# Side-chain substitutions in a minibinder against UPF0301 protein B1A74_07965

The target was UPF0301 protein B1A74_07965 from Thioalkalivibrio.

Target sequence: MDTASSGTLESSLRDQFLIAMPSLNDGLFSHAVAYMCEHDAEGALGLVINQPTELTLRDLLQHVELEPADDLPELPVFRGGPVQPEHGFVLHSSEQQWRATQPLTDQVSLTTSRDILEAINAGNGPARVLITLGHAGWGPGQLESELGENAWLTAPSDTGILFETPPAERWSRAAELIGIDVNLISSASGHA

Starting minibinder: MKLVKKKTKLSEEEFEEILKNIVQFIPVGEDYVIVLARINGRIRIYSVPKEIYEELKKKYESQ

Co-folded model of the target and the binder:
Amino acid sequence: MDTASSGTLESSLRDQFLIAMPSLNDGLFSHAVAYMCEHDAEGALGLVINQPTELTLRDLLQHVELEPADDLPELPVFRGGPVQPEHGFVLHSSEQQWRATQPLTDQVSLTTSRDILEAINAGNGPARVLITLGHAGWGPGQLESELGENAWLTAPSDTGILFETPPAERWSRAAELIGIDVNLISSASGHA
Amino acid sequence: MKLVKKKTKLSEEEFEEILKNIVQFIPVGEDYVIVLARINGRIRIYSVPKEIYEELKKKYESQ
Repeated sequence: MDTASSGTLESSLRDQFLIAMPSLNDGLFSHAVAYMCEHDAEGALGLVINQPTELTLRDLLQHVELEPADDLPELPVFRGGPVQPEHGFVLHSSEQQWRATQPLTDQVSLTTSRDILEAINAGNGPARVLITLGHAGWGPGQLESELGENAWLTAPSDTGILFETPPAERWSRAAELIGIDVNLISSASGHA
Repeated sequence: MKLVKKKTKLSEEEFEEILKNIVQFIPVGEDYVIVLARINGRIRIYSVPKEIYEELKKKYESQ
């Protein structure tokens, strides 16, 4: 009866940022910041929040045969991770719920039903949104192993970083939340 | 929510139309890659097998 096997449930990283360390040898996650939506004994699900694509919400609406409104905000679509790249995921402020909304905190919810896109197009969407294709996934014990190998740092989430900070600045702003000097991190990543 | 259907194969005509109009490859999956093409003023979204992606990329980069 080894207590090590039960340690994966002692703390959840739900509603935390994962900050990819420069030593992470994975081009898909280089300088990534992920927002963690789920973390339990069966694994984890996160959305990368700092890798926008050329795709916009207008393009997505046209693709799914919804006519984009003339005054639709220009919202980029993010590369959320390698899992289910055909599927959309919407992080948003929690003032409203849609058909498949999972509240994560009082301020942040995840919706995976199409009705949220219809609402945004109609001018009735949430005040703050981040739209991805795909997600990052970890199997049982995998995230814990990667944390033990220092592939990621964790930080409490911040809704300003999540929804408003320019994507290119999100990595450094998340690192600053936990007191890390981004100049020292950049210098360290340059060592061979 | 599923927004993009996988295309397990492309006709020669589809392949050439996509190739001529590529905007971006989004190479995030192991088996499928999202390809964006602007056709007739609109972005079209394709999810293609990785081997088709590699063929598109090779030809695209050789231009």

All structures and changes in binding described here were predicted by computer, and none was measured experimentally.

## The binder's sheet and the loop at position 28

The first candidate combined two substitutions, L36V and I45R. Binder L36, on the second strand, rested against target E54 and L55, while I45, on the third, touched target L55, L60 and H63. The pair came out far behind in the prediction, so the starting design remained the baseline. No reliable bound structure emerged. A charge beside the target's leucines or a shorter side chain at 36 could each have been responsible.

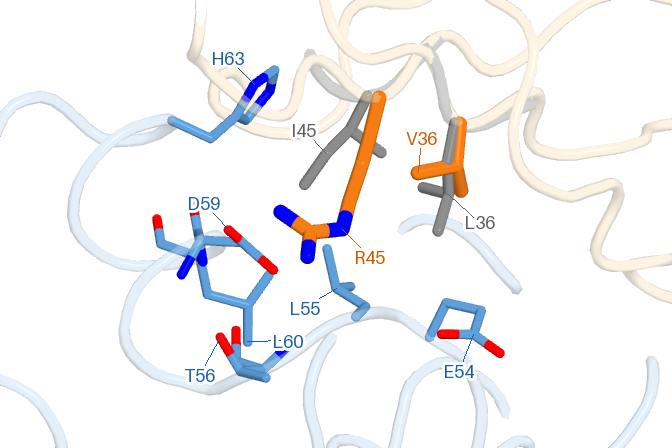
Binder substitutions I45R and L36V are overlaid on the starting pose near target E54, L55, L60 and H63, with old side chains gray, new ones orange and target residues blue. Throughout, dashed lines are the polar contacts of just the one model drawn; the text goes by what most predictions agree on, which may be fewer bonds.

L36I changed only the binder leucine that lay against target E54 and L55. Predicted affinity decreased sharply, and the binder could not be placed with confidence. Isoleucine is as large and hydrophobic as leucine but branches closer to the backbone, so this site probably depended on shape.

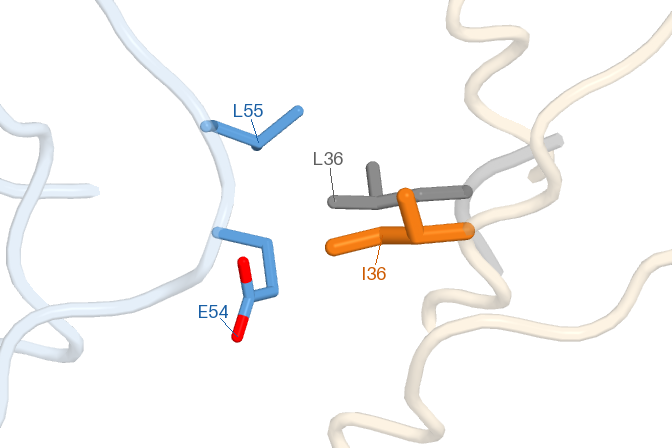
Binder L36I is shown beside target E54 and L55.

Also on the second strand, I34M replaced an isoleucine that contacted target P85. This candidate underperformed in silico and was dropped. The methionine kept P85 and also reached target L133, so the contacts alone did not explain the loss. Its greater flexibility may have been a cost.

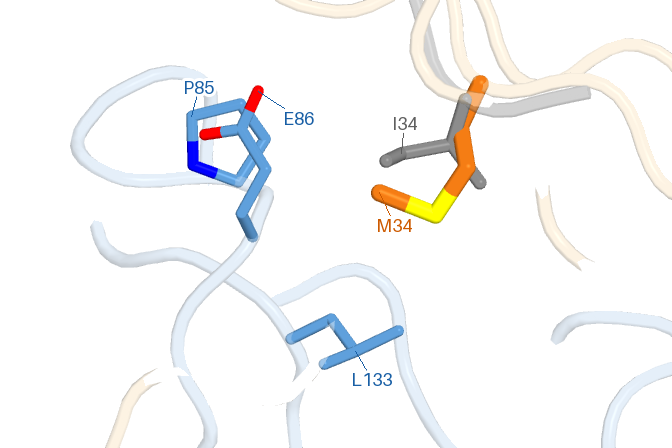
Binder I34M is shown with target P85, E86 and L133.

V28F altered a binder loop residue that sat against target R79 and P82. It came out behind the baseline in the prediction. The ring touched target R79, P85 and L133 but not P82. The binder's N-terminal residues picked up contacts, while its S47 lost both packing and a hydrogen bond with target E86. The bulky ring may have shifted how the sheet sat.

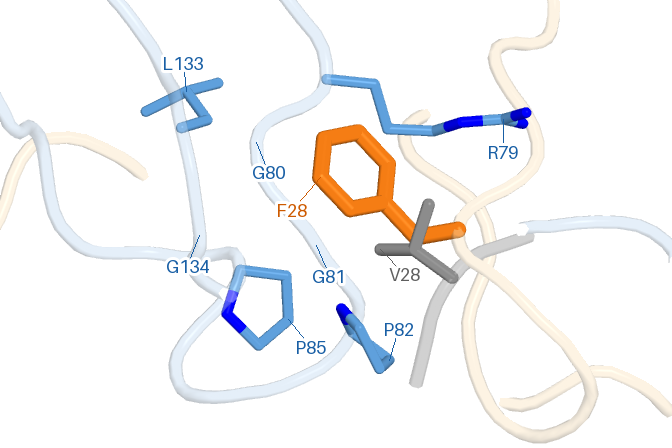
Binder V28F is shown among target R79, P82, P85 and L133.

## The N-terminal segment and its neighbours

The next candidate paired K2I with V28Q. Binder K2 lay against target H87 and hydrogen-bonded through its backbone to target R114, and V28 touched target R79 and P82. The design underperformed badly in silico and yielded no dependable complex. Either branching near the backbone at position 2 or a longer, polar residue at 28 might have interfered.

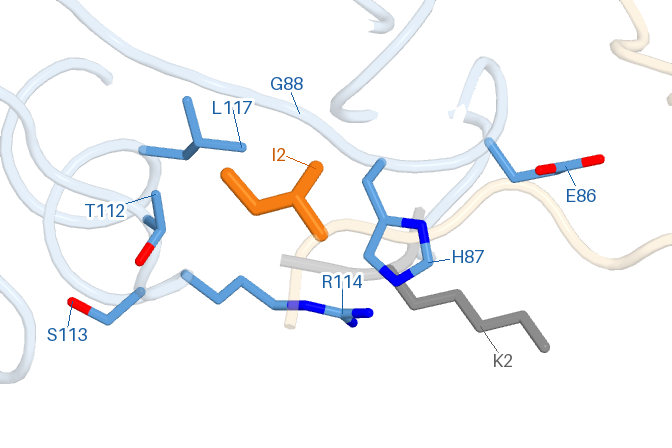
Binder K2I is overlaid on the starting pose near target E86, H87 and R114.

L3F changed a binder leucine nestled among target L60, V64, G88 and L117, with backbone hydrogen bonds to target H63 and E86. Predicted affinity fell steeply, leaving the baseline unchanged. There was no trustworthy pose to inspect, but a rigid ring was plausibly too large for this hydrophobic pocket.

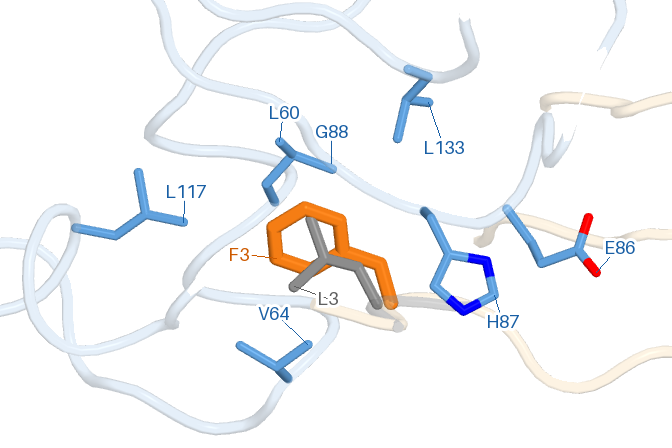
Binder L3F is shown with target L60, V64, G88 and L117.

I45E replaced the binder isoleucine facing target L55, H63 and L60, the last of which also contacted binder L3. The candidate came out far behind in the prediction, with its position on the target uncertain. Burying a carboxylate against leucines means stripping away its water with little compensation, a likely cause here.

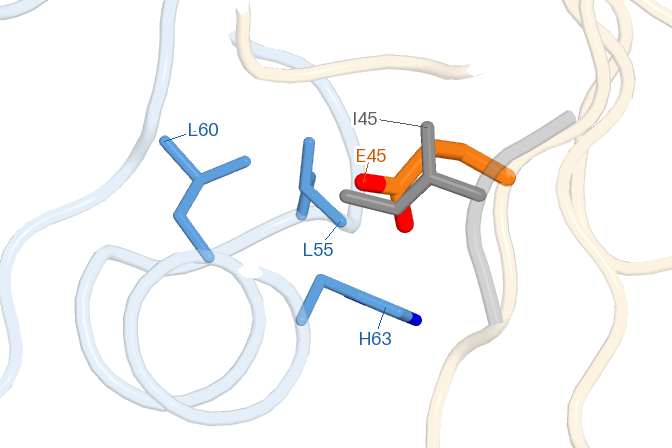
Binder I45E is shown facing target L55, L60 and H63.

V4I and L36F were tested together. Binder V4 touched target E86 and formed a backbone-to-backbone hydrogen bond with it, while L36 contacted target E54 and L55. The combination underperformed by a wide margin in silico and gave no convincing bound model. The earlier sensitivity of position 36 made the phenylalanine a suspect, although V4I was never tested separately.

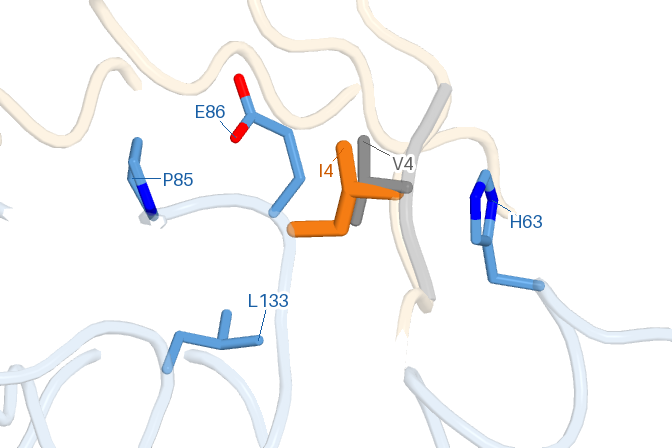
Binder V4I is shown near target P85, E86 and L133.

## The third strand, first strand and adjoining loop

I45P put proline in place of the binder isoleucine that touched target L55, L60 and H63. Predicted affinity increased, and this candidate became the baseline. P45 kept L55 and H63 but gave up L60. Elsewhere, binder L3 and V4 now reached target L133, and binder V28 met target L28. Proline often disrupts strands because it lacks a backbone amide hydrogen, but here a compact, uncharged ring may have let the binder settle more closely.

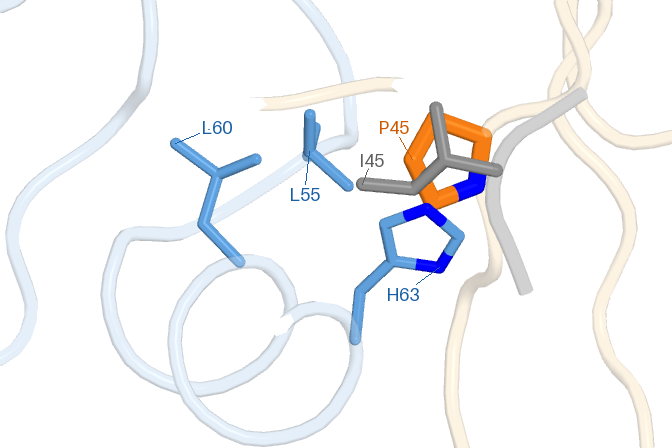
Binder I45P is shown with target L55, L60 and H63.

On the first strand, I26W replaced a binder residue lying against target T53 and R79. It came out far behind the new baseline in the prediction. Tryptophan touched the same target residues, but nearby binder V28 lost contact with target L28 and R79. The large indole may have pushed the adjoining loop away.

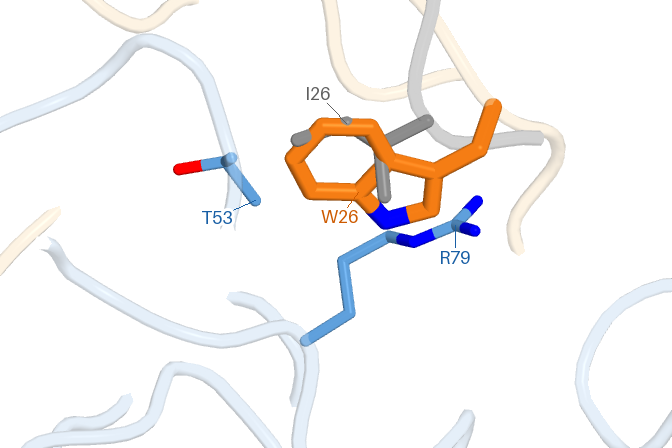
Binder I26W is shown beside target T53 and R79.

V28A trimmed the binder valine that now contacted target L28, R79 and P82. This candidate outperformed the baseline in silico and replaced it, carrying I45P along. The alanine lay against target P82 and P85, and the backbone of binder P27 gained a hydrogen bond to target R79. Together with the phenylalanine result, this suggested that a small side chain helped the loop approach the target's prolines.

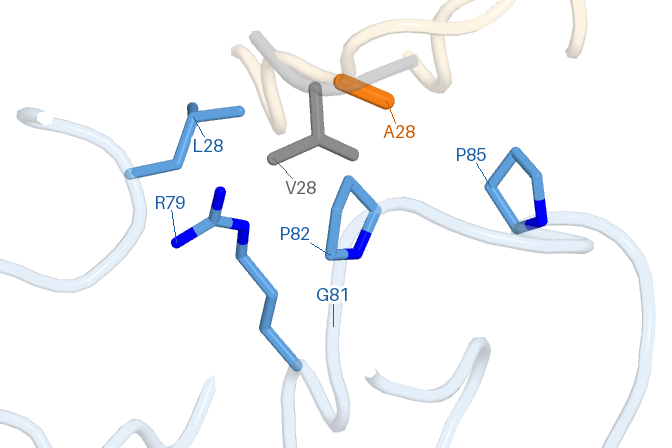
Binder V28A is shown with target R79, P82 and P85.

## Around target E86 and the T53–L55 stretch

K2W replaced the binder lysine that touched target H87 and bonded through its backbone to target R114. Predicted affinity was essentially unchanged, and the substitution was not kept. Tryptophan preserved both interactions, and binder E30 gained a hydrogen bond to the backbone of target Q84. Because the R114 bond used the binder's main chain, it probably did not require lysine.

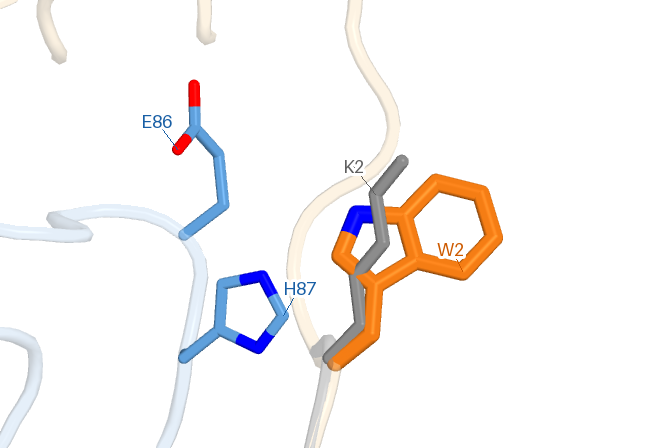
Binder K2W is shown near target E86 and H87.

Q24A shortened a first-strand binder glutamine that lay along target T53 and E54 and hydrogen-bonded to the E54 backbone. Predicted affinity decreased greatly, so the glutamine stayed. Alanine made no consistent contact with the target. The glutamine's reach and polar amide had probably anchored this side of the sheet.

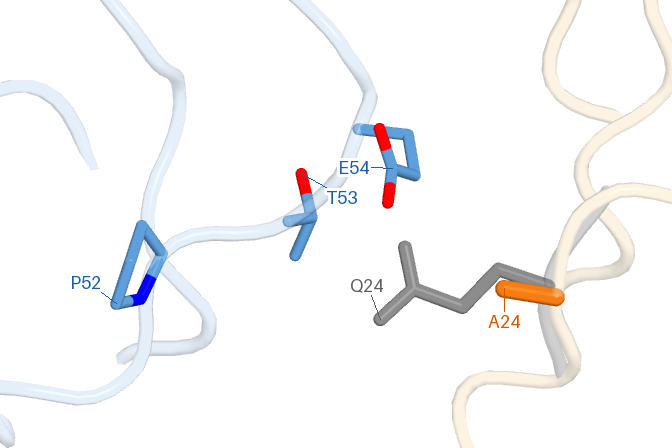
Binder Q24A is shown beside target P52, T53 and E54.

Another candidate combined K2W with K6R. Binder K2 contacted target H87 and R114 as before, and K6, in the same N-terminal loop, rested against target E86. The pair came out ahead in the prediction, and both substitutions entered the baseline. R6 formed a salt bridge with E86, W2 added E86 to its contacts, and the bond from binder E30 to target Q84 reappeared. Since K2W alone had made little difference, arginine's broad, positively charged group probably supplied the gain, though it may have needed W2 alongside it.

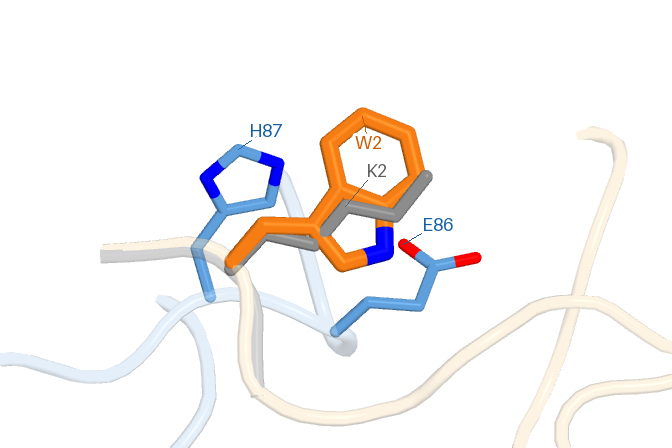
Binder K2W is shown with target E86 and H87.

P45Y exchanged the binder proline touching target L55 and H63 for tyrosine. It underperformed heavily in silico and was discarded. No credible pose was obtained. The site had accommodated isoleucine and proline, so a long aromatic side chain with a polar tip was probably too much for it.

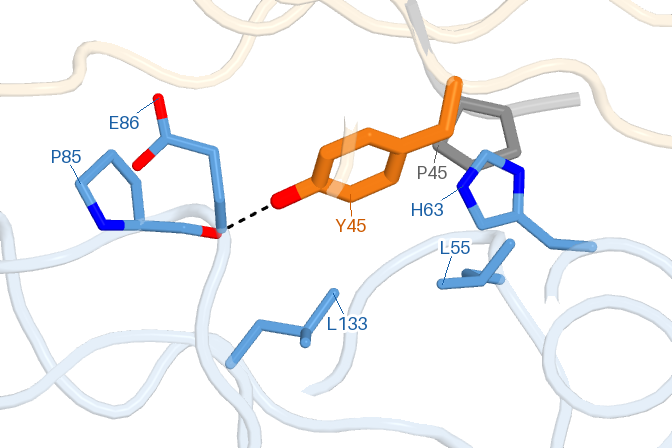
Binder P45Y is shown near target L55, H63, P85 and E86.

## The whole interface

The best design carried K2W, K6R, V28A and I45P. It came out far ahead of the starting design in the prediction, and its interface was modelled with confidence.

Final sequence: MWLVKRKTKLSEEEFEEILKNIVQFIPAGEDYVIVLARINGRIRPYSVPKEIYEELKKKYESQ

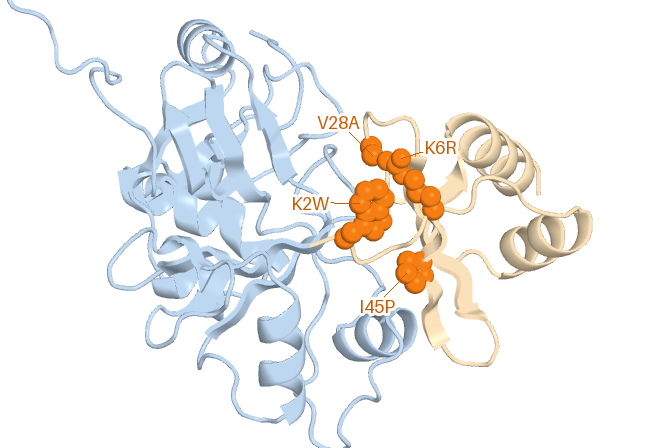
The final complex is shown with the target pale blue, the binder pale orange and the substituted side chains K2W, K6R, V28A and I45P as orange spheres.

The predictions favored an N-terminal segment whose backbone paired with the target, through binder M1 to target G88 and T112, and through L3 and V4 to target E86. Leucine at binder position 3 suited the pocket around target L60, V64 and L117. Arginine at 6, accompanied by tryptophan at 2, complemented the negative charge of target E86, which also hydrogen-bonded to binder S47.

On the binder's sheet, the models favored glutamine at 24 to reach the backbone of target E54, leucine at 36 against target E54 and L55, and compact, nonpolar proline at 45 against target L55 and H63. Isoleucine was preferred to the alternatives tried at 26 and 34, and a small alanine at 28 suited target P82 and P85.

The substitutions to avoid, by these predictions, were aromatic residues at binder positions 3, 26, 28 and 45, a negative charge at 45, loss of the glutamine side chain at 24, and even the modest change to isoleucine at 36. Across this surface, the models favored close fit and well-placed polar groups over added hydrophobic bulk.